The binder covered a surface of TusD, a sulfurtransferase complex subunit from Aliagarivorans, made up of a largely hydrophobic helix, the edge of a β-sheet and a neighboring patch of arginines. It was a minibinder of 92 residues, and each mutant was made from the best design up to that point, called the current lead. Nothing was measured: the structures were computed, and every effect on binding was a judgment drawn from how a predicted interface was rated.

Target sequence: MSRYTLIVTSPVYGHQGCATALNLARAILEEGHTLHAVFFYQEGVSNALATTMPAGDEIDMVKQWQQLKYDSACQLLVCSAAAQRRGVLGQEEGEQRNIISDGFGQTGLAEMSIAMLEADKVVRL

Starting binder sequence: GSKKKKKKAKKVLKAMIRIFKKYAKNPTEKSRKKLIKKMKKLEEENPEAFDYLSDHIGVFEYENEAKGGRVIVIFLDFDDDEIDYVEVDDFQ

In the starting model, the binder's first two helices lay against the target helix that runs from Leu109 to Glu118. Its third helix met the target's Tyr41, Gln42, Arg85 and Arg86, while its strands reached the target from Met116 to Val122.

With Lys40Arg, the binder's predicted hold on the target loosened. Lys40, in the second helix, had made no lasting contact, and the mutant could not be placed on the target with confidence. The swap kept the positive charge while adding a bulkier tip, and the contacts offered no explanation for the setback. The starting design remained the current lead.

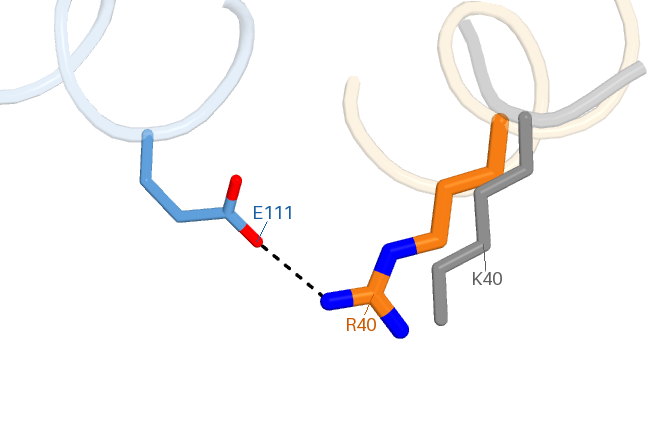
Lys40Arg near the target's Glu111, with the old side chain in gray, the new one in orange and target residues in blue. Only one of the repeated predictions is pictured each time, with dashes for its possible hydrogen bonds; only those that persist from model to model count as bonds in the text.

The paired swaps Lys14Arg and Phe91Gln had a favorable predicted effect on binding. Position 14, in the first helix, stayed clear of the target as either residue. Phe91, in the binder's tail, had rested on the target's Leu117, whereas glutamine made no steady contact. Elsewhere, the binder's His56 gained a backbone hydrogen bond to the target's Tyr41. The aromatic contact was evidently dispensable, though neither swap could be credited alone. Both were carried forward.

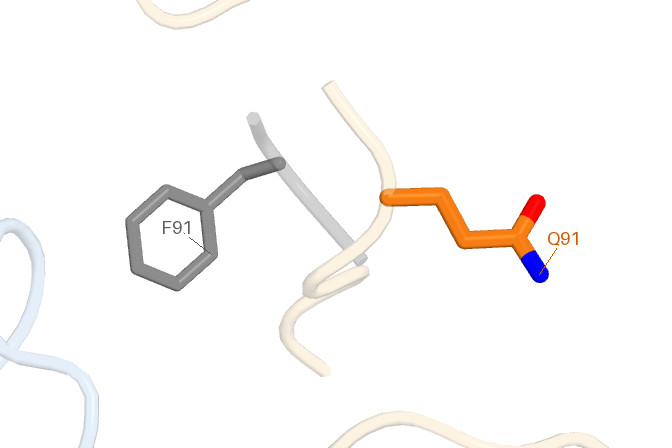
Phe91Gln, with the old binder overlaid on the new pose and no target residue near enough to draw.

Versus the current lead, Leu35His was predicted to bind better. Leu35, in the second helix, had leaned on the target's Ile114. Histidine kept that contact and added a hydrogen bond to the target's Ser113, and the binder's Tyr23 also came to touch Ile114. A ring able to both pack and hydrogen-bond probably suited this spot, where a hydroxyl interrupts a hydrophobic face. His35 was kept.

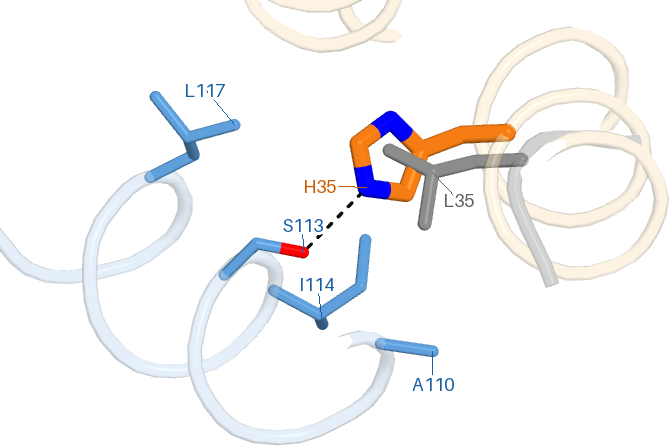
Leu35His beside the target's Ala110, Ser113, Ile114 and Leu117.

After Asp55Tyr and Val59Ser, the modeled interface was plausibly much less stable. Asp55, in the third helix, had formed salt bridges with the target's Arg85 and Arg86 and a backbone hydrogen bond to its Gln42. Val59, in the first strand, had packed against the target's Ile7 and Met116 and made a backbone hydrogen bond to its Arg124. The mutant had no reliable placement. Losing the charge, losing the hydrophobic side chain, or both could have been responsible, and neither swap was kept.

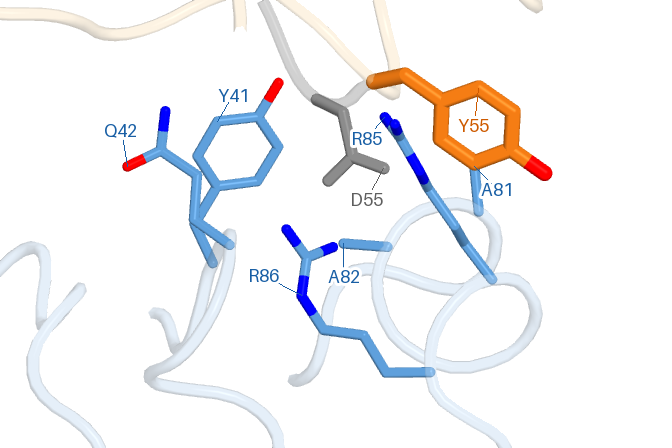
Asp55Tyr among the target's Tyr41, Gln42, Arg85 and Arg86.

The modeled complex suggested that Ile57Val loosened binding. Both residues at this first-strand position made a backbone hydrogen bond to the target's Tyr41, but in the mutant the binder's Met39 lost its contact with the target's Leu109. Valine is one carbon smaller, and that carbon may have supported the packing around Leu109. Ile57 stayed.

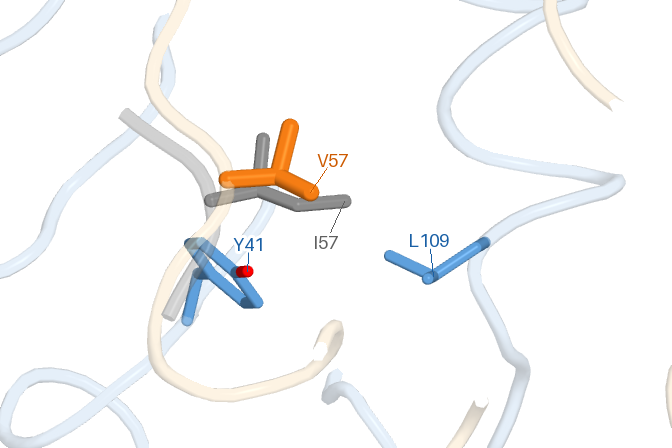
Ile57Val next to the target's Tyr41 and Leu109.

With Glu61Thr, the computed hold on the target tightened. Like the glutamate before it, this first-strand threonine packed against the target's Val122 and hydrogen-bonded to its backbone. The only new contact was distant, between the binder's Lys40 and the target's Ala110. Local contacts therefore did not explain the gain, although threonine's preference for β-strands may have helped. The mutant became the current lead.

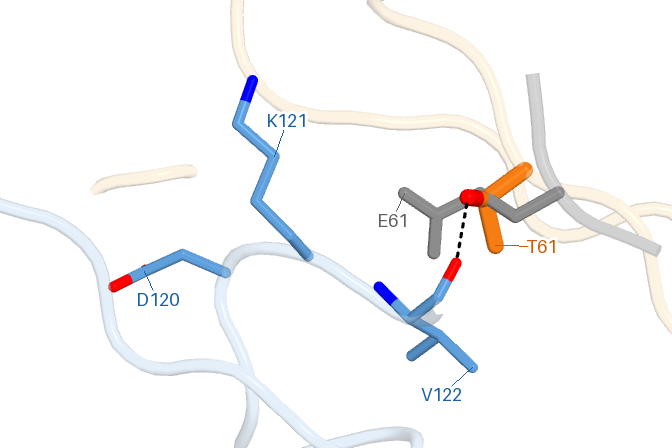
Glu61Thr alongside the target's Asp120, Lys121 and Val122.

Met39Lys together with Asp55Glu had a strongly unfavorable predicted effect. Met39, in the second helix, had covered the target's Leu109 and Ala110, and Asp55 had paired with the target's Arg85 and Arg86. No dependable pose emerged for the mutant. Lysine would bring a charge to a hydrophobic patch, while glutamate would keep the acid but push it farther out. Their shares of the damage could not be separated, and both were dropped.

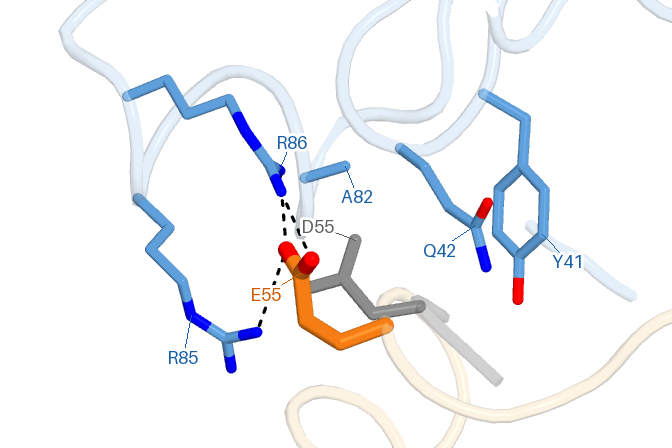
Asp55Glu with the target's Tyr41, Gln42, Arg85 and Arg86.

Compared with the current lead, the Phe20Ile and Met39Glu mutant was expected to bind worse. In the first helix, isoleucine touched the target's Ser113 and Leu117 as phenylalanine had. Glu39 hydrogen-bonded to the target's Ser113 and Ala110 backbone but no longer reached Leu109. The binder's Ile72 gained packing on the target's Met116 and Leu117, while its Tyr23 and Lys40 lost packing on Glu118 and Ala110, respectively. The new hydrogen bonds may not have repaid the cost of partly burying a charge, or the missing aromatic ring may have mattered. The lead was unchanged.

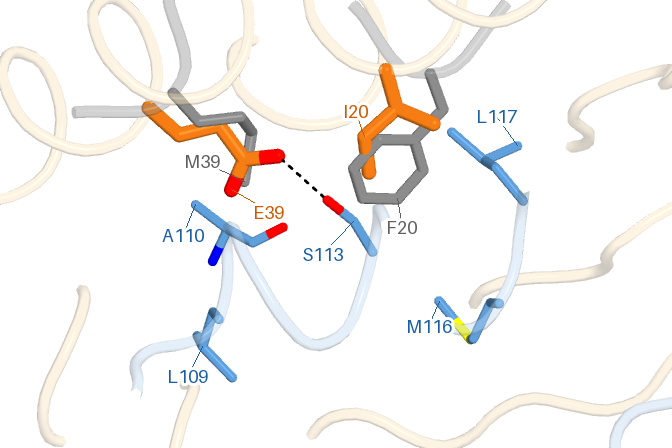
Met39Glu and Phe20Ile against the target's Leu109, Ala110, Ser113, Met116 and Leu117.

Gln92Pro left the predicted interface plausibly less stable. Neither residue at the binder's C-terminus engaged the target, and the only difference was added packing between the binder's Val59 and the target's Ile7. The contacts did not account for the result, and Gln92 was retained.

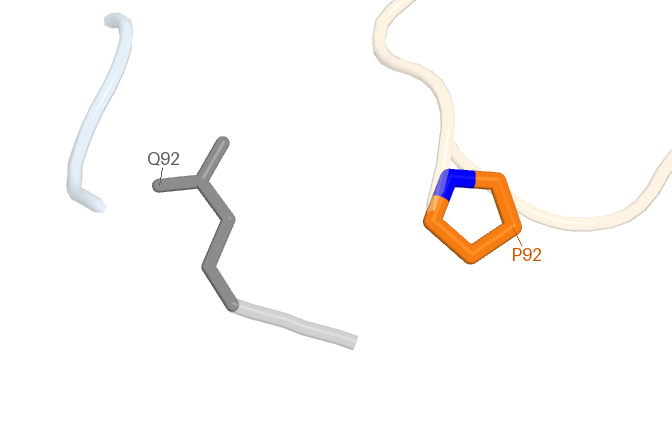
Gln92Pro, with the old binder superimposed on the new pose and no target residue within drawing range.

Modeling indicated that Ser54Trp with Arg70Tyr loosened binding greatly. Ser54, in the third helix, had made a backbone hydrogen bond to the target's Tyr41; tryptophan instead pressed against Tyr41, Leu109 and Met112. In the second strand, Tyr70 kept the arginine's hydrogen bonds to the target backbone at Leu117 and Ala119, but not at Asp120. The binder's Ile72 gained contact with Leu117, while its Met16 and Met39 both came off Leu109 and its Tyr23 stopped packing on Glu118. The large indole may have crowded out the side chains around Leu109, although it was not tested alone. The pair was discarded.

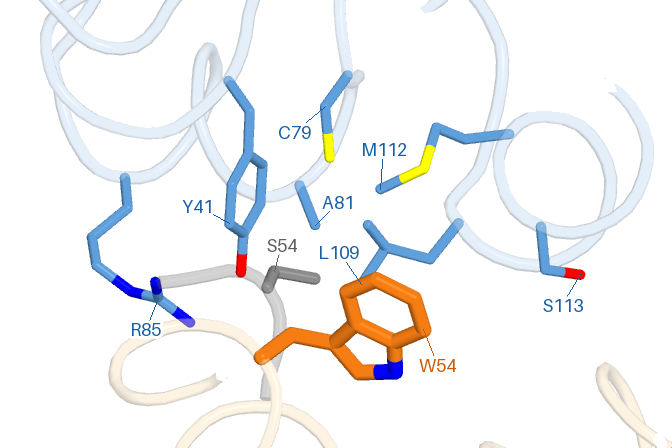
Ser54Trp amid the target's Tyr41, Arg85, Leu109 and Met112.

With Phe20Gln, the binder's modeled hold weakened sharply. Glutamine still touched the target's Ser113 and Leu117 and even added a hydrogen bond to Ser113. However, the binder's Tyr23 lost its packing on the target's Glu118, and its Met39 lost Leu109. Taken with the earlier isoleucine mutant, this suggested that the broad phenyl ring filled the site and supported its neighbors in a way smaller side chains did not. Phe20 stayed.

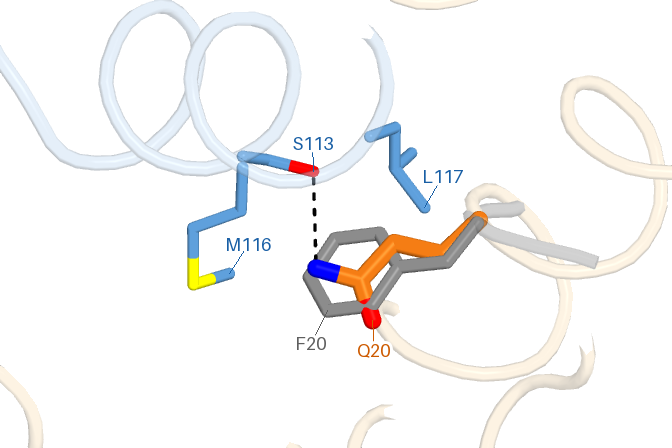
Phe20Gln facing the target's Ser113, Met116 and Leu117.

The computed effect of His35Met on binding was highly unfavorable. His35 had hydrogen-bonded to the target's Ser113 while resting on Ile114, and with methionine the complex could not be modeled confidently. Both leucine and methionine thus fared worse than histidine, consistent with a preference for a hydrogen-bonding side chain here. The lead kept His35.

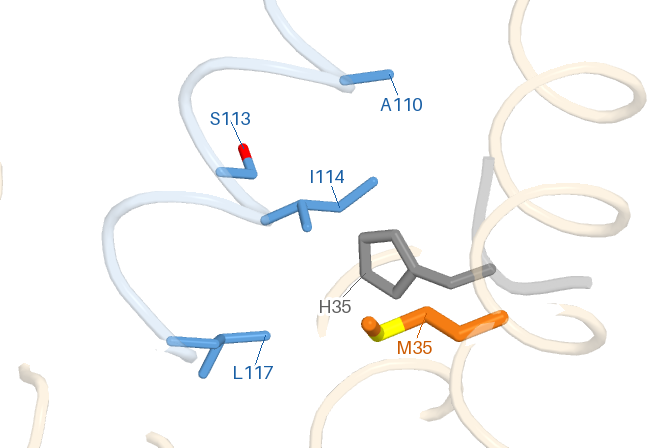
His35Met near the target's Ala110, Ser113, Ile114 and Leu117.

Versus the current lead, His56Asn with Arg70Tyr was predicted to bind about equally well. Asn56, in the third helix, preserved the backbone hydrogen bond to the target's Tyr41, an interaction that needs no particular side chain. Arg70 had hydrogen-bonded to the target backbone at Leu117, Ala119 and Asp120. Tyr70 did so at Met116 and Ala119, and spread its ring from Ala119 to Val122. Tyrosine was therefore tolerable here, which pointed toward Trp54 as the likelier problem in the earlier pairing. Neither swap was adopted.

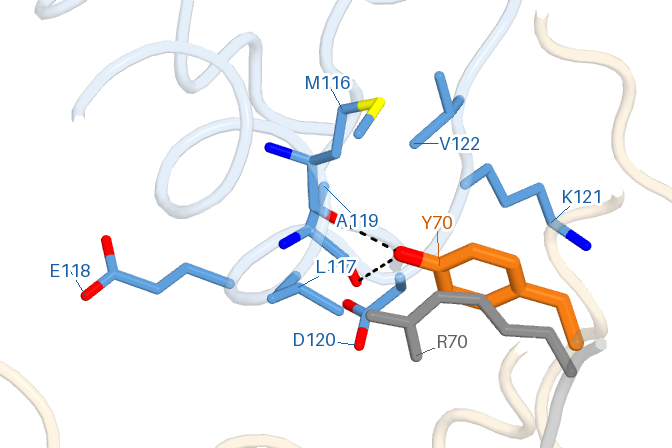
Arg70Tyr along the target's residues from Met116 to Val122.

After Tyr23Phe, the interface was plausibly far less stable in the model. This first-helix ring still packed against the target's Ile114, Leu117 and Glu118, but without its hydroxyl it could not hydrogen-bond to Glu118. The binder's Ile57 also lost contact with the target's Leu109, while its Ile72 gained Met116. The hydroxyl probably suited the charged rim of the hydrophobic face, though that one bond may not explain so large a drop. Tyr23 was retained.

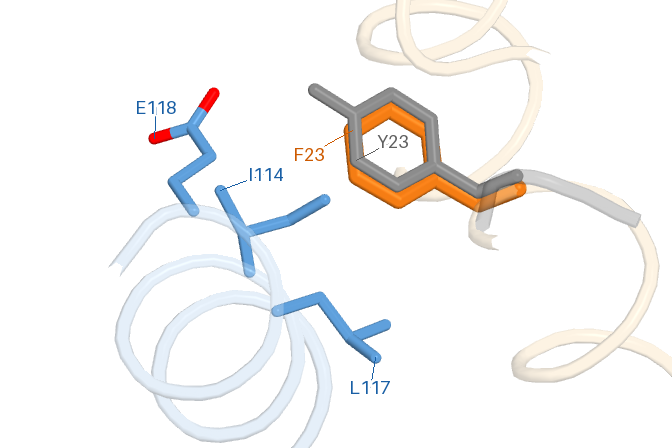
Tyr23Phe against the target's Ile114, Leu117 and Glu118.

The modeled complex suggested that Arg70Tyr with Asp90Gln tightened binding. Tyr70 again hydrogen-bonded to the target backbone at Met116 and Ala119, and it packed on Ala119, Asp120 and Val122, where arginine had packed only on Asp120. Position 90, in the tail, stayed off the target before and after. The binder's Val59 gained a backbone hydrogen bond to the target's Arg124, while its Tyr23 lost the hydrogen bond to Glu118, so that bond was not essential in itself. Because Arg70Tyr had fared differently with each partner, the gain could be assigned only to the pair. Both swaps entered the lead.

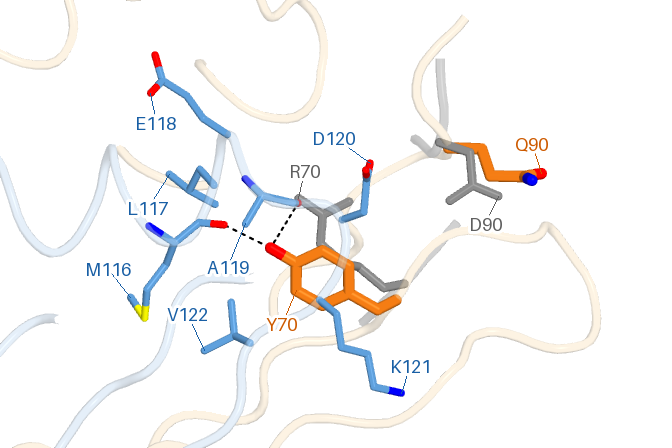
Arg70Tyr and Asp90Gln, with the target's residues from Met116 to Val122.

With Lys37Arg, the predicted hold was essentially unchanged. Neither side chain at this second-helix position made a steady contact with the target, so exchanging one positive residue for another presumably mattered little. The lead kept Lys37.

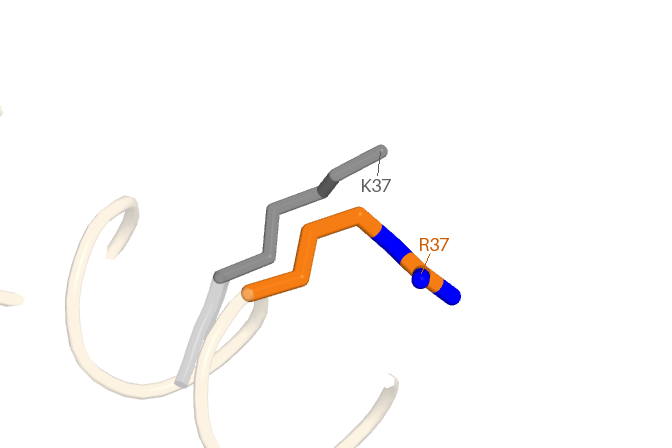
Lys37Arg, with no target residue close enough to show.

Lys40Arg combined with Phe60Glu had an unfavorable computed effect. By then the binder's Lys40 packed on the target's Ala110 and formed a salt bridge with Glu111; arginine kept only the salt bridge. Phe60, in the first strand, had not engaged the target, whereas Glu60 paired with its Arg124. The binder's Phe78 lost contact with Arg124, while its Asp55 gained packing on the target's Arg85 and its Asp77 a hydrogen bond to Gln42. The new polar contacts apparently did not make up for what was lost. Lys40Arg had also been unfavorable alone, so Phe60Glu was not necessarily at fault. Neither was kept.

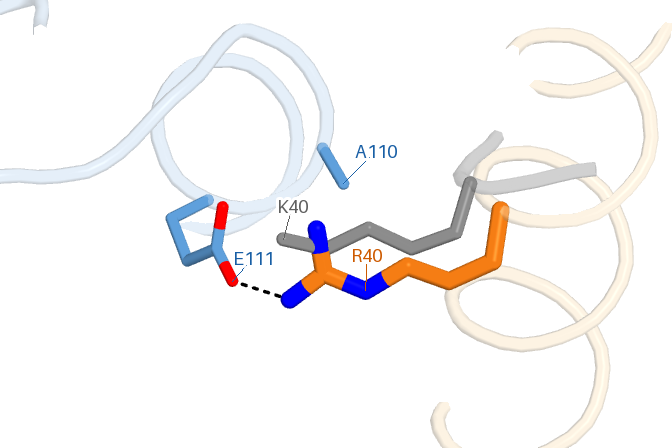
Lys40Arg beside the target's Ala110 and Glu111.

The best design overall carried Lys14Arg, Leu35His, Glu61Thr, Arg70Tyr, Asp90Gln and Phe91Gln. It had a confidently modeled interface and was predicted to bind far better than the starting design.

Final binder sequence: GSKKKKKKAKKVLRAMIRIFKKYAKNPTEKSRKKHIKKMKKLEEENPEAFDYLSDHIGVFTYENEAKGGYVIVIFLDFDDDEIDYVEVDQQQ

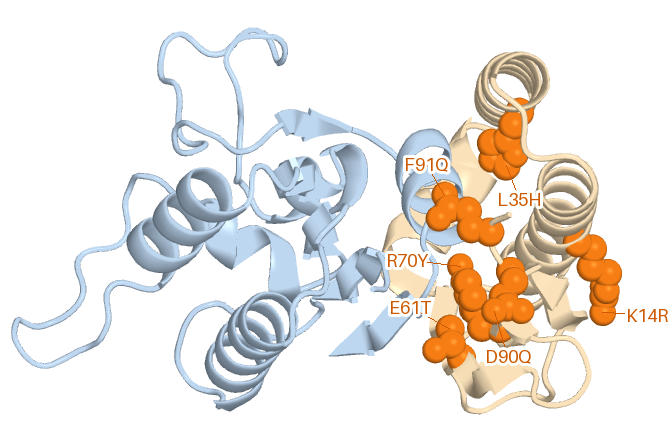
The whole final complex, with the target in pale blue, the binder in pale orange and the side chains that differ from the start as orange spheres.

The predictions favored a binder that covered the target helix with closely fitted hydrophobic side chains and put polar groups where the target offered partners. The binder's Met16, Met39, Phe50 and Ile57 surrounded the target's Leu109, and its Phe20 covered Ser113 and Leu117. Histidine was preferred at binder position 35, against Ser113 and Ile114, and tyrosine at 23, beside Glu118. Along the target's sheet edge, the best design used Val59, Thr61 and Tyr70 to combine packing with hydrogen bonds involving the backbone. Around the rim, the binder's Asp51 and Asp55 met the target's Arg85 and Arg86 patch, and its Arg32, Lys40 and Glu63 paired with Glu118, Glu111 and Lys121, respectively.

The models argued against glutamine at binder position 20, methionine at 35, phenylalanine at 23, valine at 57, arginine at 40 and proline at 92. On weaker evidence from paired swaps, they also disfavored a charge at 39, a bulky residue at 54, serine at 59 and replacement of Asp55. An extra hydrogen bond or salt bridge was no guarantee of better predicted binding when it came at the expense of existing packing.